# Changing a minibinder against CbpM, residue by residue

Our target was the chaperone modulatory protein CbpM, from Gammaproteobacteria.

Target sequence: MATIIMCNVQELCRAICISEHCLTEIVAYGIVKPEGESVTDWVFTDQDVALIKKAVRLQRDLELDWLATALAVSLLEQIDHLHADNLYLKQRLKRLESAHIHVL

Starting minibinder: HSEAGRKARKKEIRERLNELARMVAKVEAEIIRIARELAPQGYKDEELIAEFDRKVDELMALDKEALPLLKEALS

The two are predicted to dock like this:
Amino acid sequence: MATIIMCNVQELCRAICISEHCLTEIVAYGIVKPEGESVTDWVFTDQDVALIKKAVRLQRDLELDWLATALAVSLLEQIDHLHADNLYLKQRLKRLESAHIHVL
Amino acid sequence: HSEAGRKARKKEIRERLNELARMVAKVEAEIIRIARELAPQGYKDEELIAEFDRKVDELMALDKEALPLLKEALS
Repeated sequence: MATIIMCNVQELCRAICISEHCLTEIVAYGIVKPEGESVTDWVFTDQDVALIKKAVRLQRDLELDWLATALAVSLLEQIDHLHADNLYLKQRLKRLESAHIHVL
Repeated sequence: HSEAGRKARKKEIRERLNELARMVAKVEAEIIRIARELAPQGYKDEELIAEFDRKVDELMALDKEALPLLKEALS
């Protein structure tokens, strides 16, 4: 059984060593969309945490504004999504073509 | 490539990516505004649909410029 770990703002900031201001900006620019109506109610999933870590690393390594960091995260996510779709479509095509056809 | 040349290129990429992000945000805001006008009518105004499509094309062109810069910065 897969367990999803949920973190509040204080737990997340402590765990990955970022300020609450930084986390607030990451949410404001749409890099993640936590559950909850306000900062005090926000909870973050493991997937949210992974995106936050990526954003922080990109911002730090590339020295980008947060707006540009959000663009970078979005572009990298699109590439990953396209690669997954491509693999899925290739698998579907192989099934439809059956064993008689050699696909180059 | 010298250290000074690598540092200058890294700065150039950073500045262009920051600028492209501002341009993307502006185009995205226009796309959202047009979508909000189209939704109540059930997406039937052909002139607004054409404007939406032109803005999406503009957005895609900006992404196409940004992506190789991002790849270079990460290499």

Every structure and binding change that follows was predicted by computer, and none was measured.

## Leu17 to Ser

We began in the binder's first helix, where Leu17 rested against the target's Leu64. With serine there, the mutant was predicted to associate far less readily than the starting design. It had no reliable bound position. A small, polar side chain probably could not replace the hydrophobic contact between leucines.

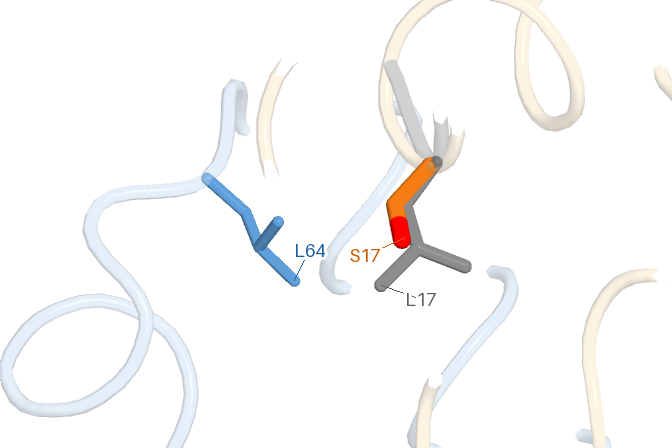
Leu17 to Ser overlaid on the earlier pose near Leu64, with the old side chain gray, the new one orange and target residues blue. Each close-up shows one of several predicted models, with close polar atoms joined by dashes; the text counts only contacts that most of the models share.

## Ala73 to Val

Over in the second helix, Ala73 touched the target's Leu62. What valine produced was weaker predicted binding, and the mutant could not be placed with confidence. Valine branches close to the backbone, so it may have been too bulky here, and it also suits a helix less well.

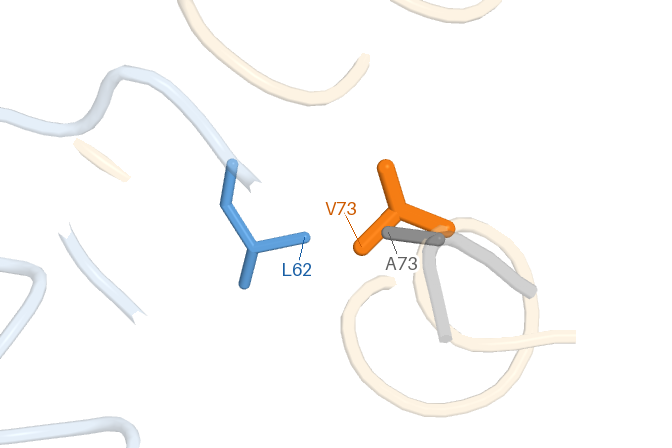
Ala73 to Val, with the target's Leu62.

## Ala21 to Lys

Ala21, in the first helix, nestled against the target's Leu67, Ala68 and Leu71. The lysine mutant looked like a far worse binder in the prediction. No dependable complex emerged, presumably because a long, charged chain could not fit this snug, nonpolar spot.

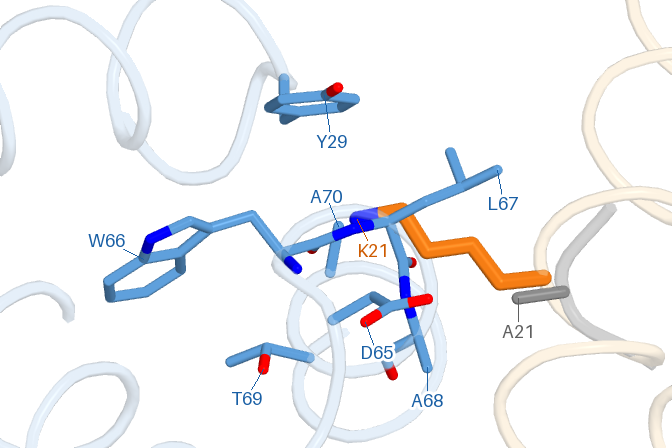
Ala21 to Lys overlaid on the earlier pose, with target residues including Leu67 and Ala68.

## Asp63 to Leu

The binder's Asp63, in the second helix, lay against the target's Leu75. You might expect a leucine to suit that neighbor. The mutant was predicted to associate less readily than the best design so far, still our starting sequence.

The binder shifted, and Leu63 met the target's Tyr88. Its Glu28 formed a salt bridge with Arg92, and its Ile31 and Val56 reached Leu93 and Leu89, while its Arg14 left Leu64. The added hydrophobic surface may have encouraged a different, poorer fit.

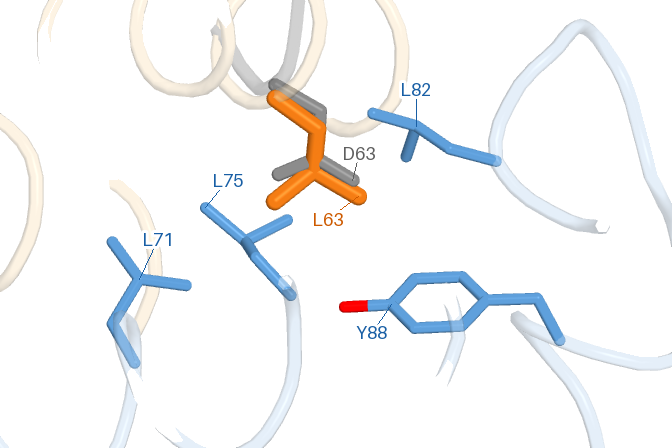
Asp63 to Leu, with the old binder overlaid on the new pose and the target's Leu71, Leu75, Leu82 and Tyr88.

## Ala21 to Phe

Back at Ala21, beside the target's Leu67, Ala68 and Leu71, came an aromatic ring. This change produced much weaker predicted binding, with no trustworthy placement. Phenylalanine carries no charge, so size now seemed the problem it shared with lysine.

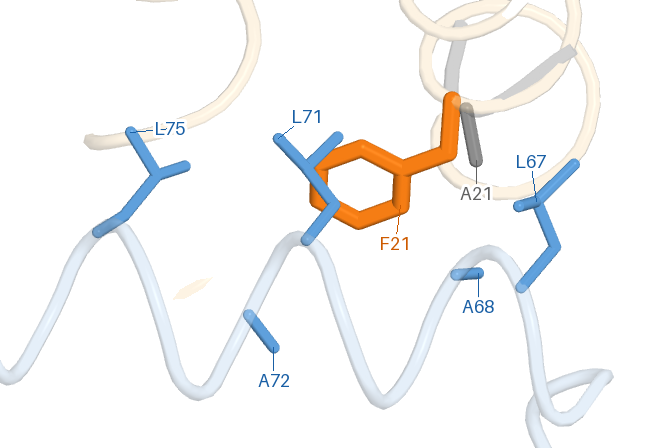
Ala21 to Phe overlaid on the earlier pose, with target residues including Leu67, Ala68 and Leu71.

## Ala21 to Ile

What about isoleucine against those same target residues? This mutant looked like a far worse binder in the model, and its position was again uncertain. The helices apparently approached too closely here even for a medium-sized hydrophobic side chain.

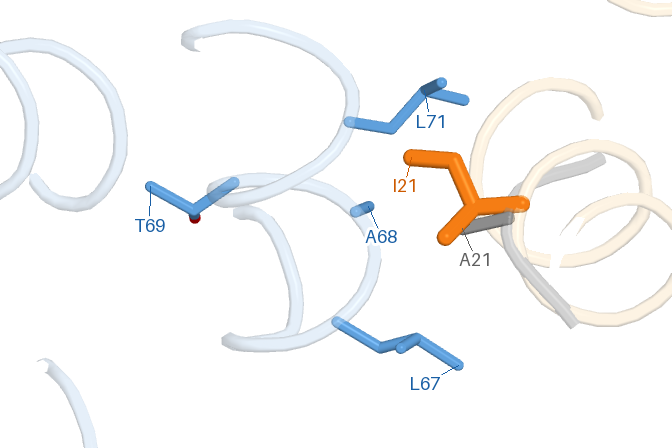
Ala21 to Ile overlaid on the earlier pose, with the target's Leu67, Ala68, Thr69 and Leu71.

## Leu17 to Tyr

Next, tyrosine replaced the binder leucine that touched the target's Leu64. The mutant was predicted to associate far less readily, and no convincing arrangement was found. Taken with serine, this suggested a site that needed both leucine's size and its nonpolar character.

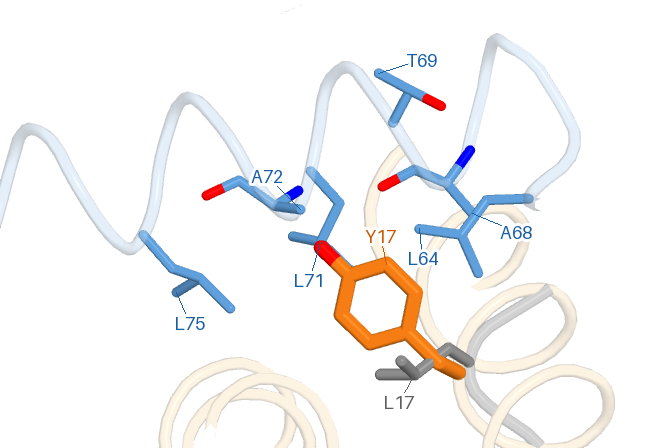
Leu17 to Tyr overlaid on the earlier pose, with target residues including Leu64, Ala68 and Leu71.

## Lys10 to Gln

Lys10, early in the first helix, made a hydrogen bond to the backbone of the target's Asp61. Glutamine left predicted binding essentially unaltered, and the change was not kept. It made no lasting target contact, so that hydrogen bond probably contributed little.

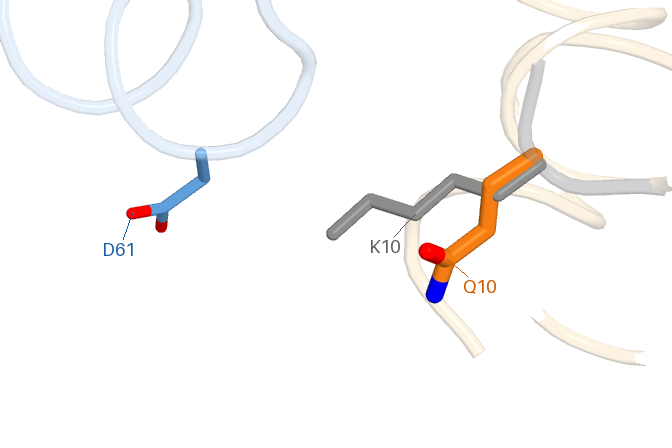
Lys10 to Gln, with the target's Asp61.

## Leu17 to Tyr and Leu20 to Gln

Here two first-helix changes came together. Leu17 had leaned on the target's Leu64, while Leu20 only grazed Leu71. The mutant looked like a far worse binder in the prediction, with no reliable pose. Tyrosine alone had done similar damage, so we learned little about the glutamine, except that it offered no rescue.

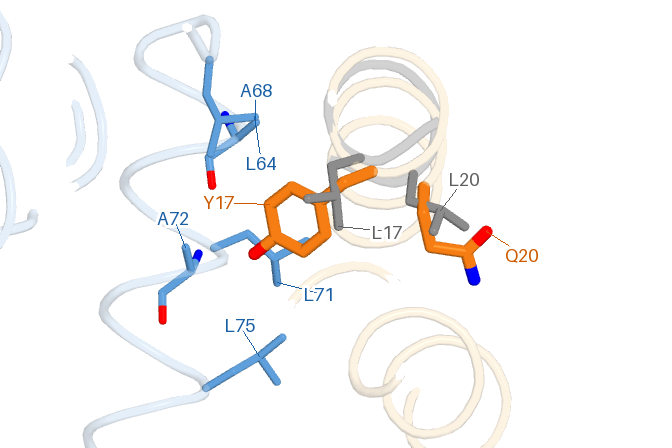
Leu17 to Tyr and Leu20 to Gln overlaid on the earlier pose, with target residues including Leu64 and Leu71.

## Arg14 to Gly

Arg14, in the first helix, lay against the target's Glu63 and Leu64 and formed a salt bridge with Glu63. Glycine removed that whole side chain. The mutant was predicted to associate more readily, and it became the best design so far.

Gly14 only brushed the target's Leu62 and Leu64, but look at its neighbors. The binder's Lys10 now touched Leu62, although its Leu74 no longer did. Its Asn18 gained contact with Leu64 and a hydrogen bond to the Glu63 backbone. Removing the arginine may have let this target loop settle closer, outweighing the lost salt bridge.

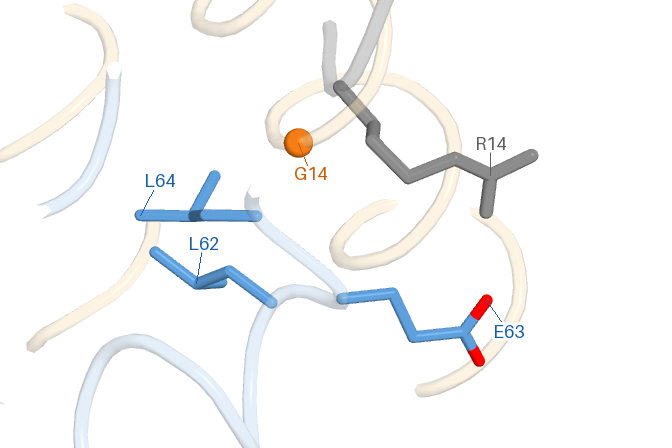
Arg14 to Gly, with the target's Leu62, Glu63 and Leu64.

## Leu70 to Val

With Gly14 in place, the second helix's Leu70 touched the target's Ala72 and Leu76. Valine produced about the same predicted binding and was not adopted. It held both contacts, and the binder's Leu74 picked up the target's Leu58. A shorter aliphatic side chain was apparently enough.

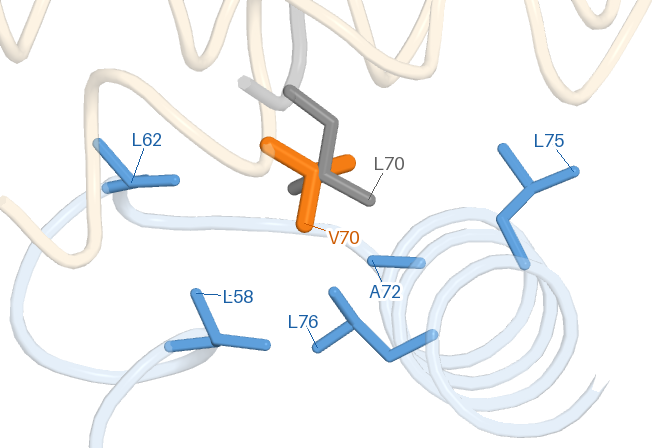
Leu70 to Val, with target residues including Leu58, Ala72 and Leu76.

## Lys10 to Leu

The binder's Lys10 now rested on the target's Leu62. In the model, the leucine mutant looked like neither a better nor a worse binder, so lysine stayed. Leucine kept the same contact, suggesting that lysine's hydrocarbon stem already did the job.

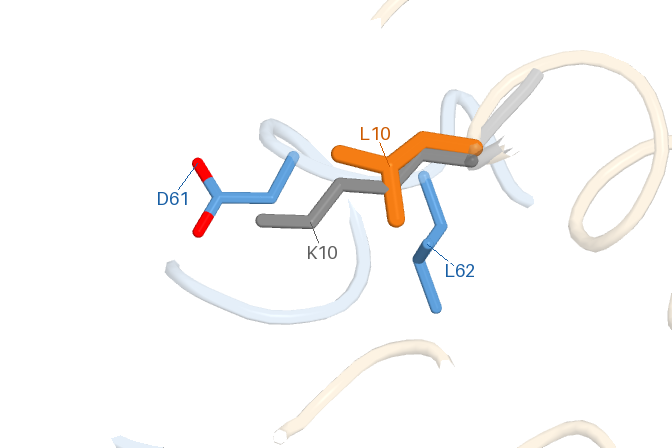
Lys10 to Leu, with the target's Asp61 and Leu62.

## Ala21 to Ser and Leu70 to Met

This mutant altered both helices. Ala21 had touched the target's Leu67, Ala68 and Leu71, and Leu70 its Ala72 and Leu76. The mutant was predicted to associate far less readily than the best design so far.

Ser21 lost Leu71, Met70 added Leu75, and the binder moved. Its Glu28 and Asp63 formed salt bridges with the target's Arg92, and Glu28 also touched Leu96. A hydroxyl in the tight nonpolar site might have been responsible, but neither change was tested alone.

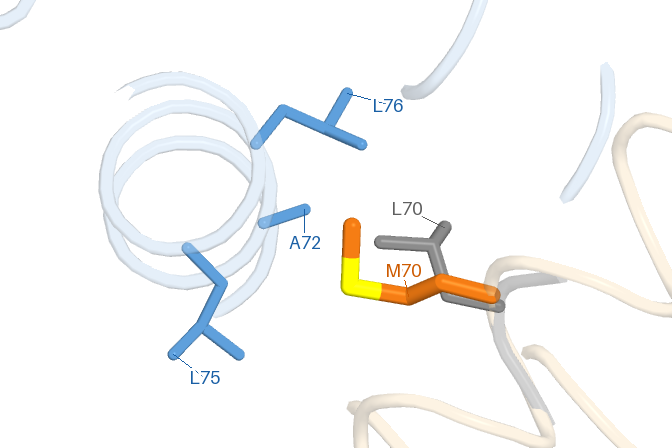
Leu70 to Met, with the old binder overlaid on the new pose and the target's Ala72, Leu75 and Leu76.

## Leu67 to Trp

The binder's own Leu67, in the second helix, met the target's Ile79. Tryptophan produced much the same predicted binding and was not retained. The ring reached Leu76 as well as Ile79, so there seemed to be room here, but little reward for filling it.

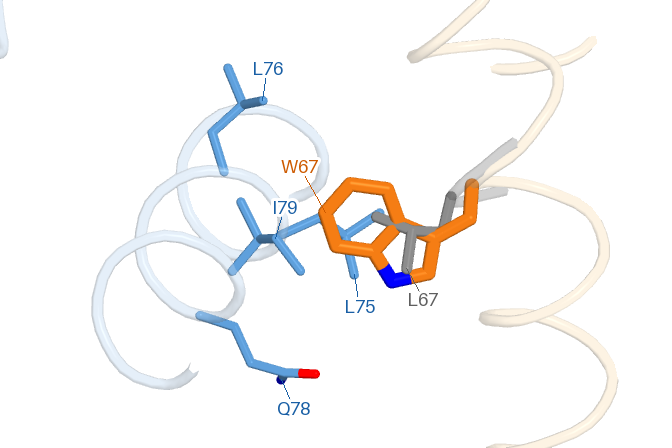
Leu67 to Trp, with the target's Leu75, Leu76, Gln78 and Ile79.

## Ala50 to Glu and Leu67 to Ile

Both changes fell in the second helix, where Ala50 had no persistent target contact and Leu67 touched the target's Ile79. This mutant looked like a better binder in the prediction, and both changes were carried forward.

Glu50 stayed off the target, while Ile67 touched Leu75 as well as Ile79. Isoleucine may have fitted that hydrophobic surface better, or glutamate may have helped indirectly. We could not separate the two.

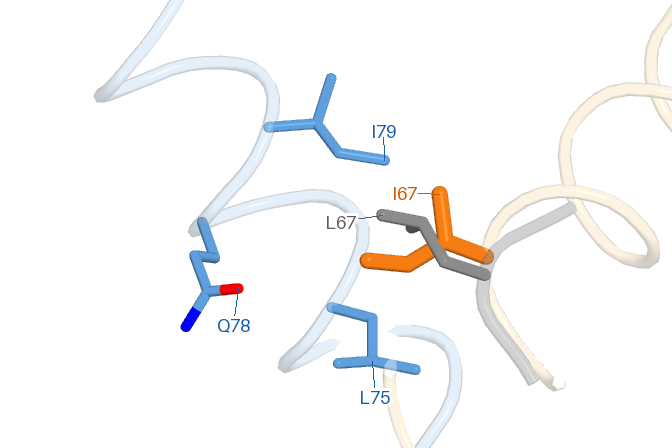
Leu67 to Ile, with the target's Leu75, Gln78 and Ile79.

## Leu70 to Phe

In the updated design, the binder's Leu70 touched the target's Ala72 and Leu75. With phenylalanine, the mutant was predicted to associate far less readily. The ring kept Ala72 but traded Leu75 for Leu76. Since valine had been tolerated, a large, rigid side chain probably crowded the site.

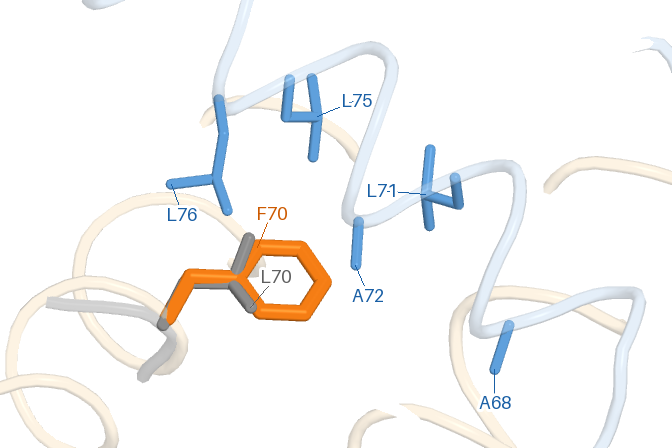
Leu70 to Phe, with target residues including Ala72, Leu75 and Leu76.

## Leu20 to Asn

By now Leu20, in the first helix, had no consistent contact with the target. What asparagine produced was weaker predicted binding. Asn20 just skimmed the target's Leu71, while the binder's Ala21 lost Leu71 and its Ile67 lost Leu75. Leucine may have been supporting the helices that presented those residues.

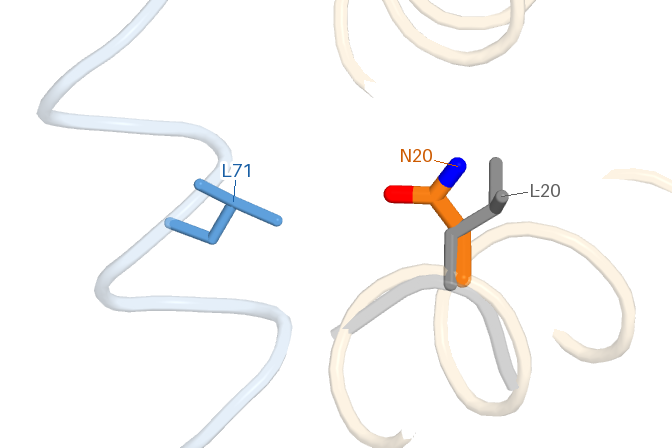
Leu20 to Asn, with the target's Leu71.

## Pro68 to Lys

The binder's Pro68 sat within the second helix, without any regular target contact. The lysine mutant looked like a better binder in the model and became the best design so far. Lys68 made no stable contact either, so contacts did not explain the gain. Proline interrupts a helix's backbone hydrogen bonds, and replacing it may have steadied the stretch carrying Ile67 and Leu70.

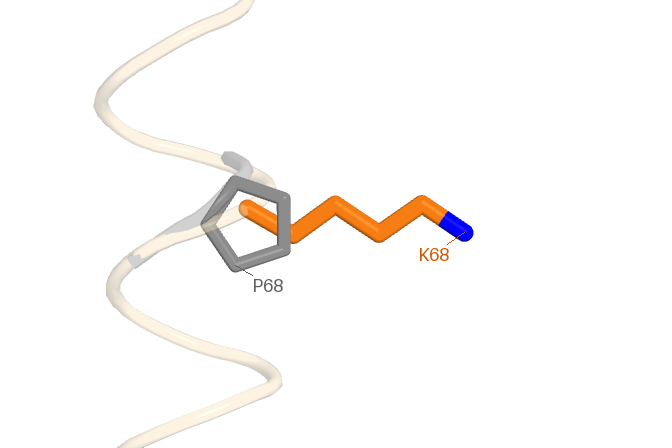
Pro68 to Lys, with no target residue close enough to be drawn.

## Asn18 to Glu

Asn18, in the first helix, hydrogen-bonded to the backbone of the target's Glu63 and Asp65 and lay against Leu64 and Asp65. The glutamate mutant was predicted to associate less readily, so asparagine stayed.

Glu18 added contact with Ala68 and kept the Asp65 backbone bond, but lost the one to Glu63. Its negative charge sat close to Asp65, and the binder's Arg22 lost its salt bridge to that residue. Repulsion and the missing hydrogen-bond donor were the likely costs.

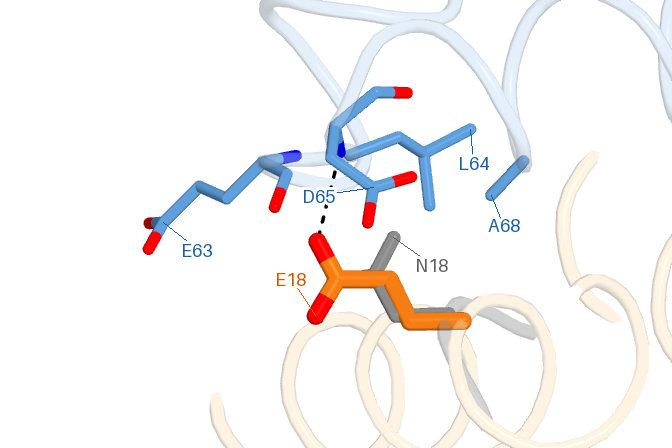
Asn18 to Glu, with the target's Glu63, Leu64, Asp65 and Ala68.

## The final design

The best design overall carried Arg14 to Gly, Ala50 to Glu, Leu67 to Ile and Pro68 to Lys. It was predicted to bind far better than the start, with a confidently modelled interface.

Final sequence: HSEAGRKARKKEIGERLNELARMVAKVEAEIIRIARELAPQGYKDEELIEEFDRKVDELMALDKEAIKLLKEALS

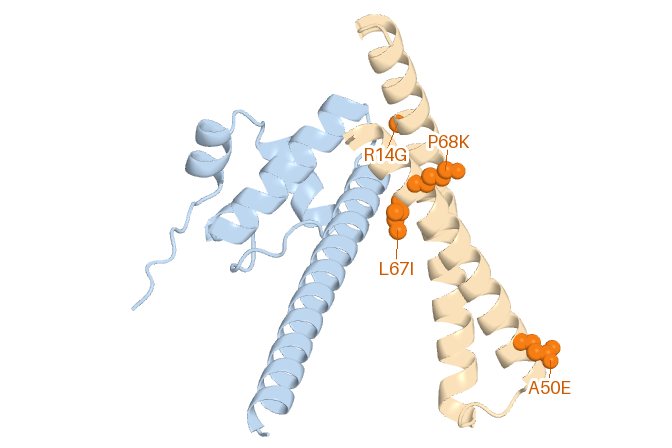
The final complex, with the target pale blue, the binder pale orange and the changed side chains as orange spheres.

## What CbpM wants from a binder

So what did the predictions favor? Mostly, a close hydrophobic fit. On the binder's first helix, that meant Leu17 against the target's Leu64, little Ala21 against Leu67 and Ala68, and Val24 against Leu71. On the second, it meant Ala73 against Leu62, a modest aliphatic residue at 70 against Ala72, Leu75 and Leu76, and Leu74 against Leu76. Position 67, facing Leu75 and Ile79, accepted several hydrophobic shapes.

At the target's acidic loop, the predictions favored glycine over arginine at binder position 14 and a neutral Asn18 bonding to the backbone, with Arg22 paired to Asp65. Position 10 was forgiving. Behind the interface, they preferred leucine at 20 and lysine over proline at 68.

The things to avoid were extra bulk at binder positions 21 and 73, a ring at 70, serine or tyrosine at 17, leucine in place of Asp63, and a negative charge beside the target's Asp65.